# Shaping a minibinder for an Enterococcus YdhG-like protein

The target is a YdhG-like domain-containing protein from Enterococcus.

Target sequence: MKDINEFFSTISEPEHRKRAEELFDWTMKSYPQFNVVIKWNQPMFTDHGTFIIAYSSSKKHLSIAPETVAISAFKEAIEKSGYQHTDNIIKITWDQPIDFSLLKKIIDYNIQEKIDYTKFWRE

Starting binder: QKTYLVSEAAMKEFLRRLLDTPGGRILADWMIADLEEGMSYSDTFNKLAPNIPELVALGEKTRAEVQ

Computed backbone of the complex, before any changes:
Amino acid sequence: MKDINEFFSTISEPEHRKRAEELFDWTMKSYPQFNVVIKWNQPMFTDHGTFIIAYSSSKKHLSIAPETVAISAFKEAIEKSGYQHTDNIIKITWDQPIDFSLLKKIIDYNIQEKIDYTKFWRE
Amino acid sequence: QKTYLVSEAAMKEFLRRLLDTPGGRILADWMIADLEEGMSYSDTFNKLAPNIPELVALGEKTRAEVQ
């Protein structure tokens, strides 16, 4: 997989695809400094070469992957928004609204915490 | 893109190796979510990890052992 349009084409439900496109477009509009890297067939967003956040989808939800440290830092806010999560991903079901205010806080946290980081992953 | 038949044993071994890497834990949780939603091991692998050489080699070994 070489580009983001190929990723969207793998989402068969049109409403789900539109939601994933909305999330991607919001991300790029809000953070024009980000670069997109496709890993494991999924879009990942980087700032100055370091990973900030990735998106995926399943039959039942959008998936947000902001690294373990970020999920730990926002665990209570994630659960207050009604989202299930693991240590590594946040699950937003297709019938739940996307909490863009929470996403902004998570992304801004990673940008600040990784401002001097040079490797792709936090480690 | 190639598609592979992936056994439960191959998937478990693949997941164990991923858990020791920073990004592999994200990949593992994406795969687990698909599996919990009823996706087959093979479909999950081909969606998220289609070209990982070690799992490909494990899948070929498993196929040969069935004969």

All structures and binding outcomes here are computed predictions, not measurements.

## Around target W40 and Q42

Round 1 makes the change L48Y in the binder's third helix, where leucine rests against target Q42. Predicted binding is much stronger, and this variant becomes the baseline for further changes. Y48 keeps Q42 and also reaches target W40, as does binder L55 now. The broad aromatic ring probably covers this patch better than leucine can.

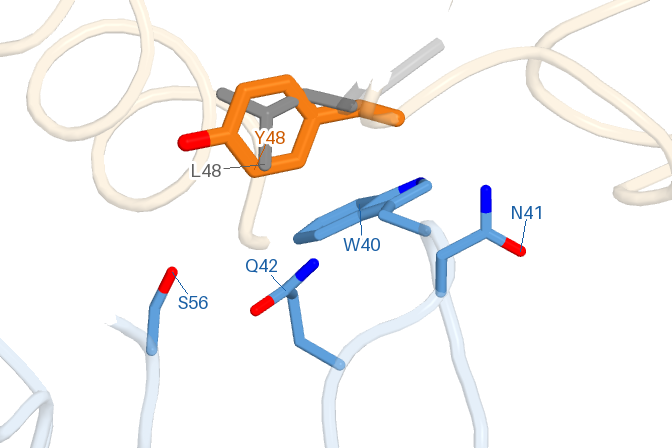
L48Y beside target W40, N41, Q42 and S56, with the old side chain gray, the new one orange and target residues blue. The close-ups each come from a single predicted structure, whose polar contacts are dashed; only those that persist from model to model count as bonds in the text.

Round 2 combines G23I, D34L and N51G. The old residues only graze the target: G23 at W40 and W121, D34 at S57 and S58, and N51 at K2. The variant comes out behind in the prediction and is set aside. I23 settles against both tryptophans and L34 against S58, but binder P22, I26 and W30 lose target W121, F51 and M44, respectively. Added bulk may displace existing packing, though no single change can be blamed.

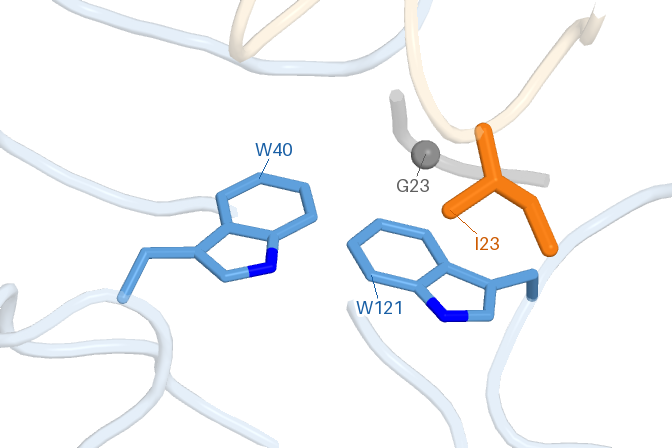
G23I with target W40 and W121.

## The target's S58 to H61 stretch

Round 3 tries L27V, E36L and E37P in the binder's second helix. L27 lies against target W40, and E36 has no lasting contact. E37 hydrogen-bonds to target S58, H61 and the backbone of K59 and K60. The combination is predicted to be very harmful, and the baseline stays. No reliable bound arrangement emerges, but proline cannot make glutamate's hydrogen bonds and may also distort the helix.

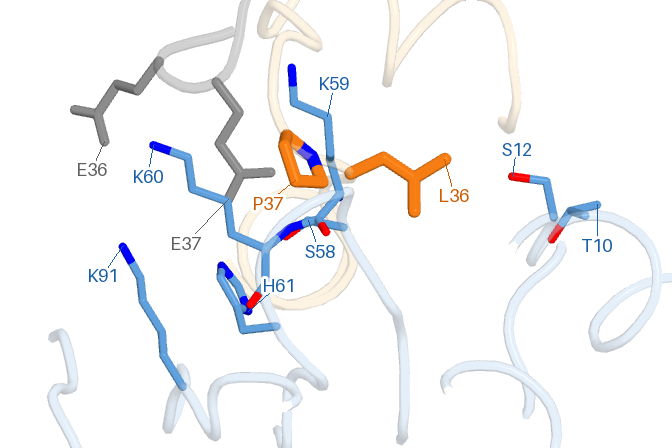
E37P and E36L laid onto the earlier pose, near target S58, K59, K60, H61 and K91.

Round 4 puts E37P with A33E and L55M. Binder A33 brushes target H61 and K91, while L55 leans on target W40. Predicted binding is far weaker, again without a dependable pose, so the set is dropped. The proline shared with round 3 is a natural suspect, although it is never tested alone.

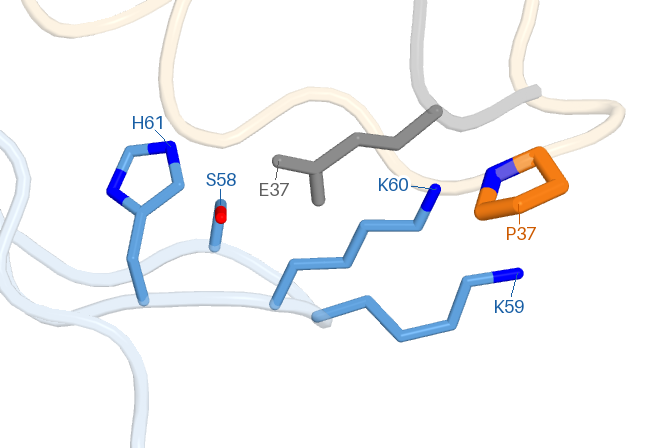
E37P laid onto the earlier pose, with target S58, K59, K60 and H61.

## The binder loop facing target K39 and W40

Round 5 brings E36R, N51L and I52G. E36 makes no steady contact, N51 skims target K2, and I52 sits against target K39 and W40. The variant comes out ahead in the prediction, and all three changes enter the baseline. The contacts do not explain why: R36 and G52 hold nothing steadily, L51 only brushes target W40, and binder W30 loses its hydrogen bond to target S63.

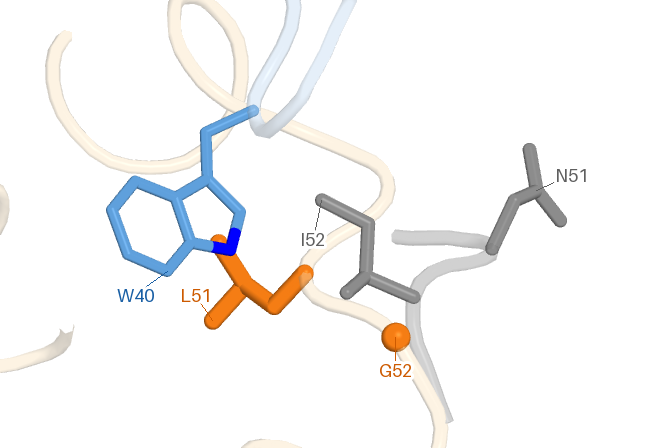
N51L and I52G near target W40, with the old binder laid onto the new pose.

## The target's sheet and its T86 to I89 loop

Round 6 tests I26H, W30S and A49T. I26 touches target A65 and W121, W30 spreads over target Q42, A54, S56, A65 and I89, and A49 has no regular partner. This design is predicted to bind much more weakly and is not kept. H26 hydrogen-bonds to target Q42 and meets M44, A54 and A65, but S30 scarcely reaches I89. The binder shifts, with P22 losing target W121 and D29 losing target T86. Removing the large tryptophan ring plausibly takes away an anchor, though the other changes may contribute.

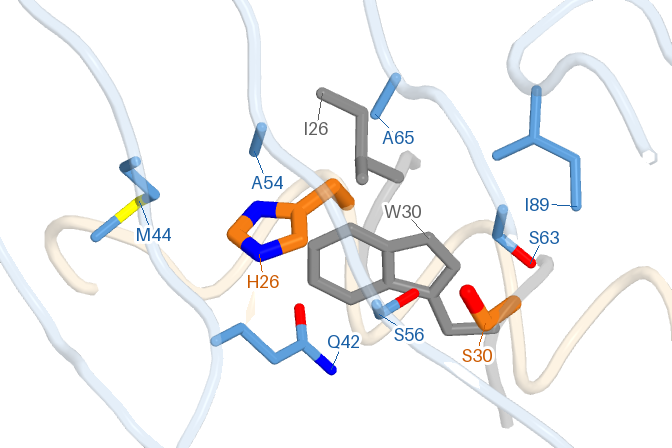
W30S and I26H with target Q42, M44, A54, S56, S63, A65 and I89.

Round 7 makes the single change D29S. The aspartate hydrogen-bonds to target T86 and N88 and nestles against them and I89. The change is predicted to be harmless but brings no gain, so the baseline keeps D29. Serine retains the N88 bond and the I89 contact, which suggests that the link to T86 is dispensable.

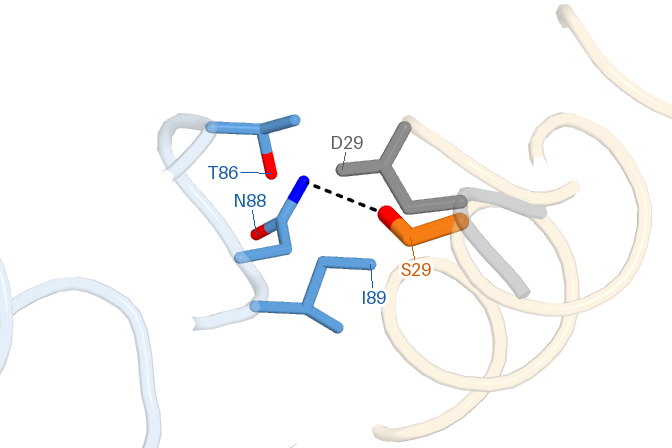
D29S with target T86, N88 and I89.

Round 8 replaces the same aspartate, and its bonds to that loop, through D29V. Predicted binding is much weaker, no trustworthy pose is found, and D29 stays. Unlike serine, valine has no side-chain group that can hydrogen-bond to target N88, and its branching close to the backbone may also suit the helix poorly.

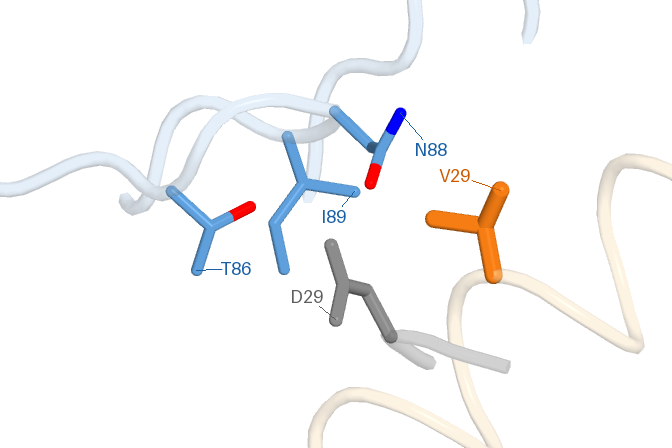
D29V beside target T86, N88 and I89.

## Along the binder's second helix

Round 9 introduces L27K where leucine lies on target W40. The change is predicted to be harmful and is left out. K27 still touches W40, and the backbones of binder P22 and A49 gain hydrogen bonds to target W121 and N41, respectively. However, binder L55 loses W40. A charge is probably unwelcome among the nonpolar groups around this ring.

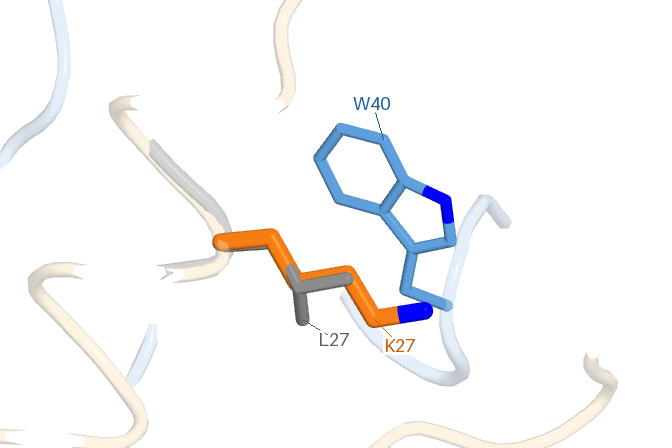
L27K with target W40.

Round 10 joins I26V, E37K and L55M. I26 contacts target A65 and W121, E37 bonds to the target's S58 to H61 stretch, and L55 meets target W40. The variant falls far behind the baseline in the prediction and is discarded. With no reliable pose, any reason is tentative: lysine puts a positive charge near target K59 and K60, and valine may leave a gap.

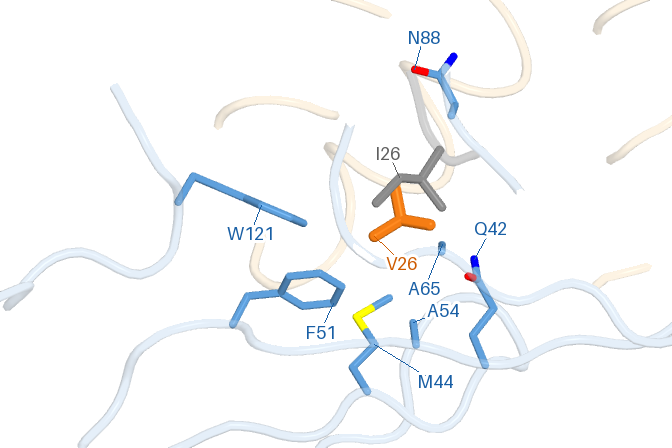
I26V among target Q42, M44, F51, A54, A65, N88 and W121.

Round 11 tries D29L at the aspartate that bonds to target T86 and N88. The design is predicted to bind far more weakly and has no settled pose, so the baseline holds. Leucine suits helices well, which makes helix strain an unlikely common explanation for it and valine. Loss of a small polar partner for N88 better fits all three replacements.

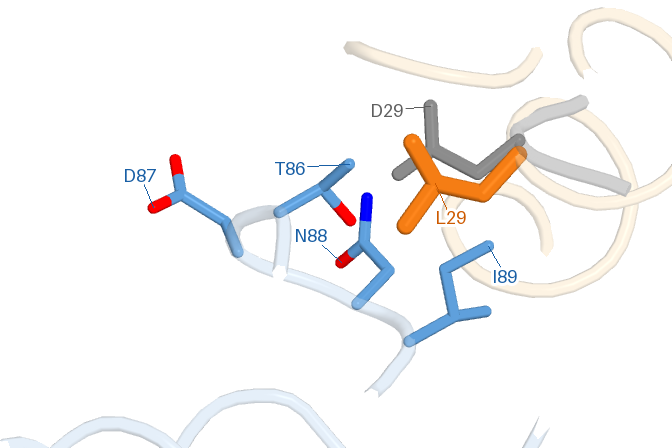
D29L laid onto the earlier pose, with target T86, D87, N88 and I89.

## The target loops at N41 and S58

Round 12 combines D34E, E37Q and Y48R. D34 lightly touches target S57 and S58, E37 bonds to the stretch from S58 to H61, and Y48 covers target W40 and Q42. Predicted binding is weaker, and none is kept. E34 rests on S58, Q37 preserves the hydrogen bonds, and binder K47 picks up target T10. R48 keeps W40 and bonds to target S56 but gives up Q42. The cost could lie in the lost aromatic ring, the lost charge at position 37, or both.

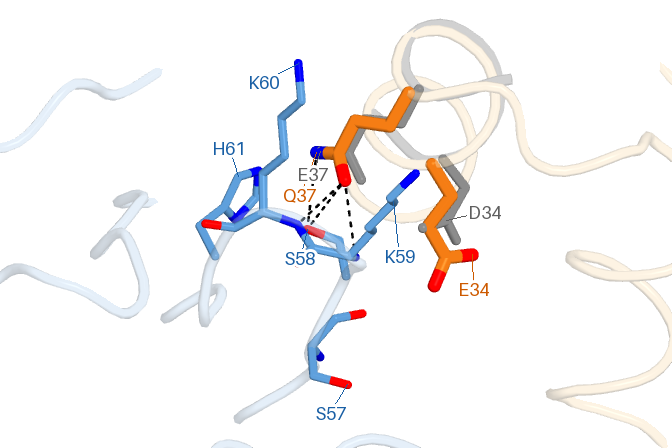
E37Q and D34E with target S57, S58, K59, K60 and H61.

Round 13 makes P50G in a binder loop, where proline just grazes target W40. It comes out behind in the prediction, so P50 remains. Glycine only skims target N41, and the backbone of binder P22 gains a bond to target W121. These contacts explain little; proline may matter because it stiffens the loop.

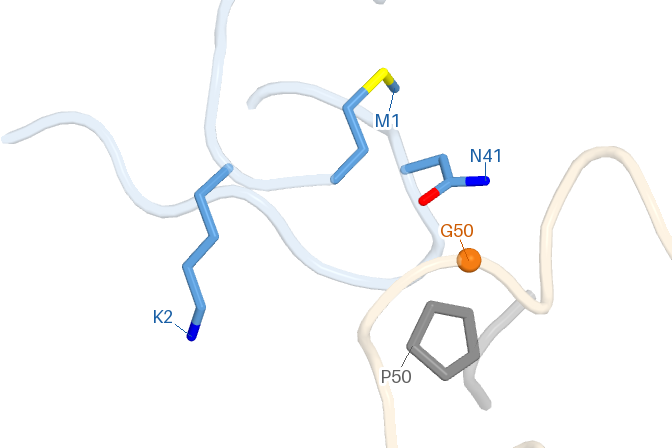
P50G with target M1, K2 and N41.

Round 14 tests D34N, removing the charge from a residue in faint contact with target S57 and S58. Predicted binding is essentially unchanged, and the baseline keeps D34. N34 lies against S58 and binder Y48 gains a hydrogen bond to target S56, a reminder that extra contacts need not improve a design.

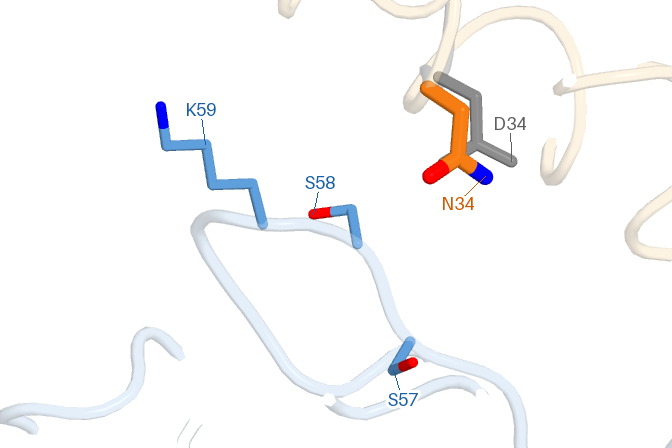
D34N with target S57, S58 and K59.

## From target K39 across the sheet

Round 15 places G52D in the binder loop, where glycine has no steady target contact. The variant is predicted to bind more tightly and becomes the baseline. D52 forms a salt bridge with target K39, and both hydrogen-bonds to and rests against target W40. Binder W30 also regains its bond to target S63. Isoleucine once touched K39 and W40 from this position, but aspartate probably complements their charged and hydrogen-donating groups in a way that neither isoleucine nor glycine can.

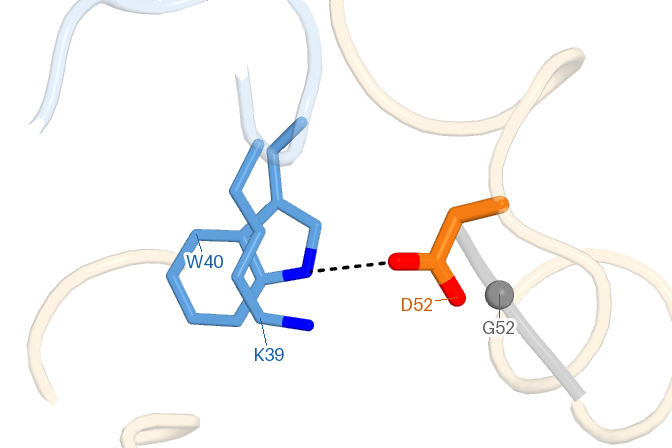
G52D with target K39 and W40.

Round 16 tries W30L, E37D and Y48F. W30 spans the target's sheet and bonds to S63, E37 engages target S58 to H61, and Y48 lies on target W40 and Q42. Together the changes are predicted to be harmful, and the baseline stands. L30 reaches only target S56 and I89, while the shorter D37 loses the bonds to H61 and the K59 backbone. F48 keeps both partners and binder I26 gains target W40 and E67, but D52 loses its hold on K39 and W40. Reduced reach at positions 30 and 37 is a likely cause, though neither is isolated.

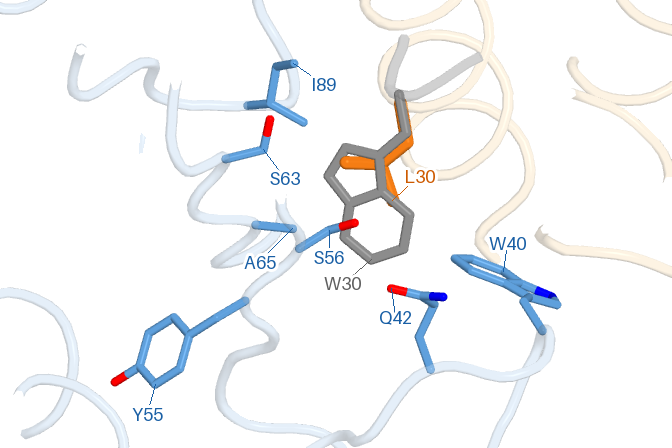
W30L with target W40, Q42, Y55, S56, S63, A65 and I89.

Round 17 combines R25E, D34L and K47R. R25 brushes target N88, D34 brushes target S57 and S58, and K47 bonds to the S57 backbone and, through its own backbone, to target N41. Predicted binding is much weaker, so the set is dropped. E25 and L34 close in on N88 and S58, and R47 adds a bond to S57. Binder I26 and W30 gain target F51 and Y55, yet W30 loses its S63 bond and D52 its salt bridge. Those polar losses may outweigh the added packing.

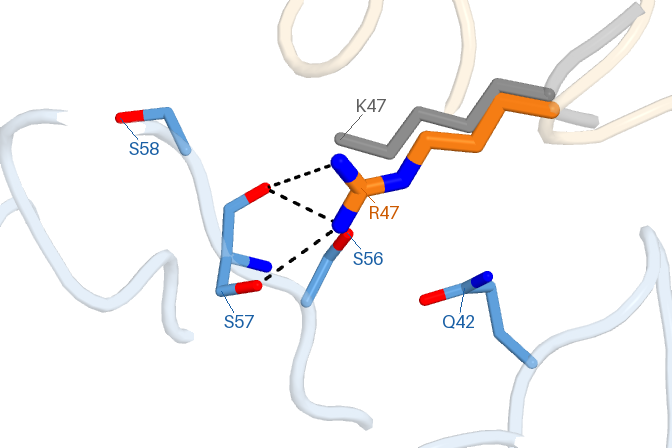
K47R with target Q42, S56, S57 and S58.

## The whole interface

The best design is the baseline from round 15. It differs from the start by E36R, L48Y, N51L and I52D, and its predicted binding is far stronger, with a confidently modelled interface.

Final binder: QKTYLVSEAAMKEFLRRLLDTPGGRILADWMIADLREGMSYSDTFNKYAPLDPELVALGEKTRAEVQ

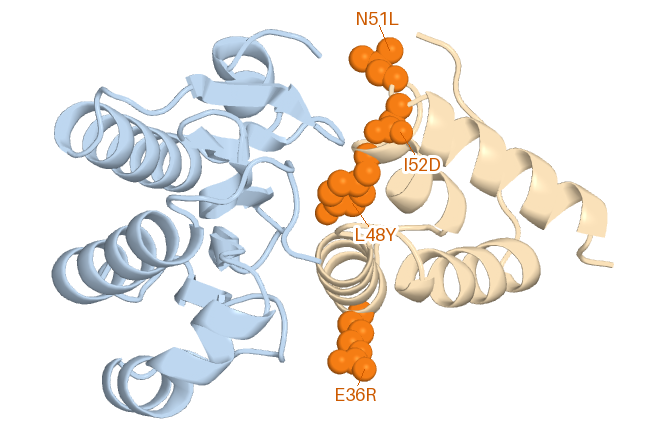
The final complex, with the target pale blue, the binder pale orange and side chains that differ from the start as orange spheres.

The predictions favor a binder that surrounds target W40 with nonpolar and aromatic side chains, here L27, Y48 and L55, and offers target K39 an aspartate from position 52. Y48 and D52 have the clearest support, since each helps as a single change. Position 29 calls for a small polar residue, aspartate or serine, that bonds to target N88, and position 50 does better with proline than glycine.

The modelled interface also rests on tryptophan at 30 across the target's sheet, nonpolar P22 and I26 against target W121, K47 bonding to target N41 and S57, and glutamate at 37 reaching target S58 to H61. Evidence for these comes from contacts or combined changes, so it is less certain.

The predictions disfavor valine or leucine at 29 and lysine at 27, and more tentatively a smaller residue at 30 or proline or lysine at 37. They also argue against adding contacts at the rim when established ones elsewhere are lost.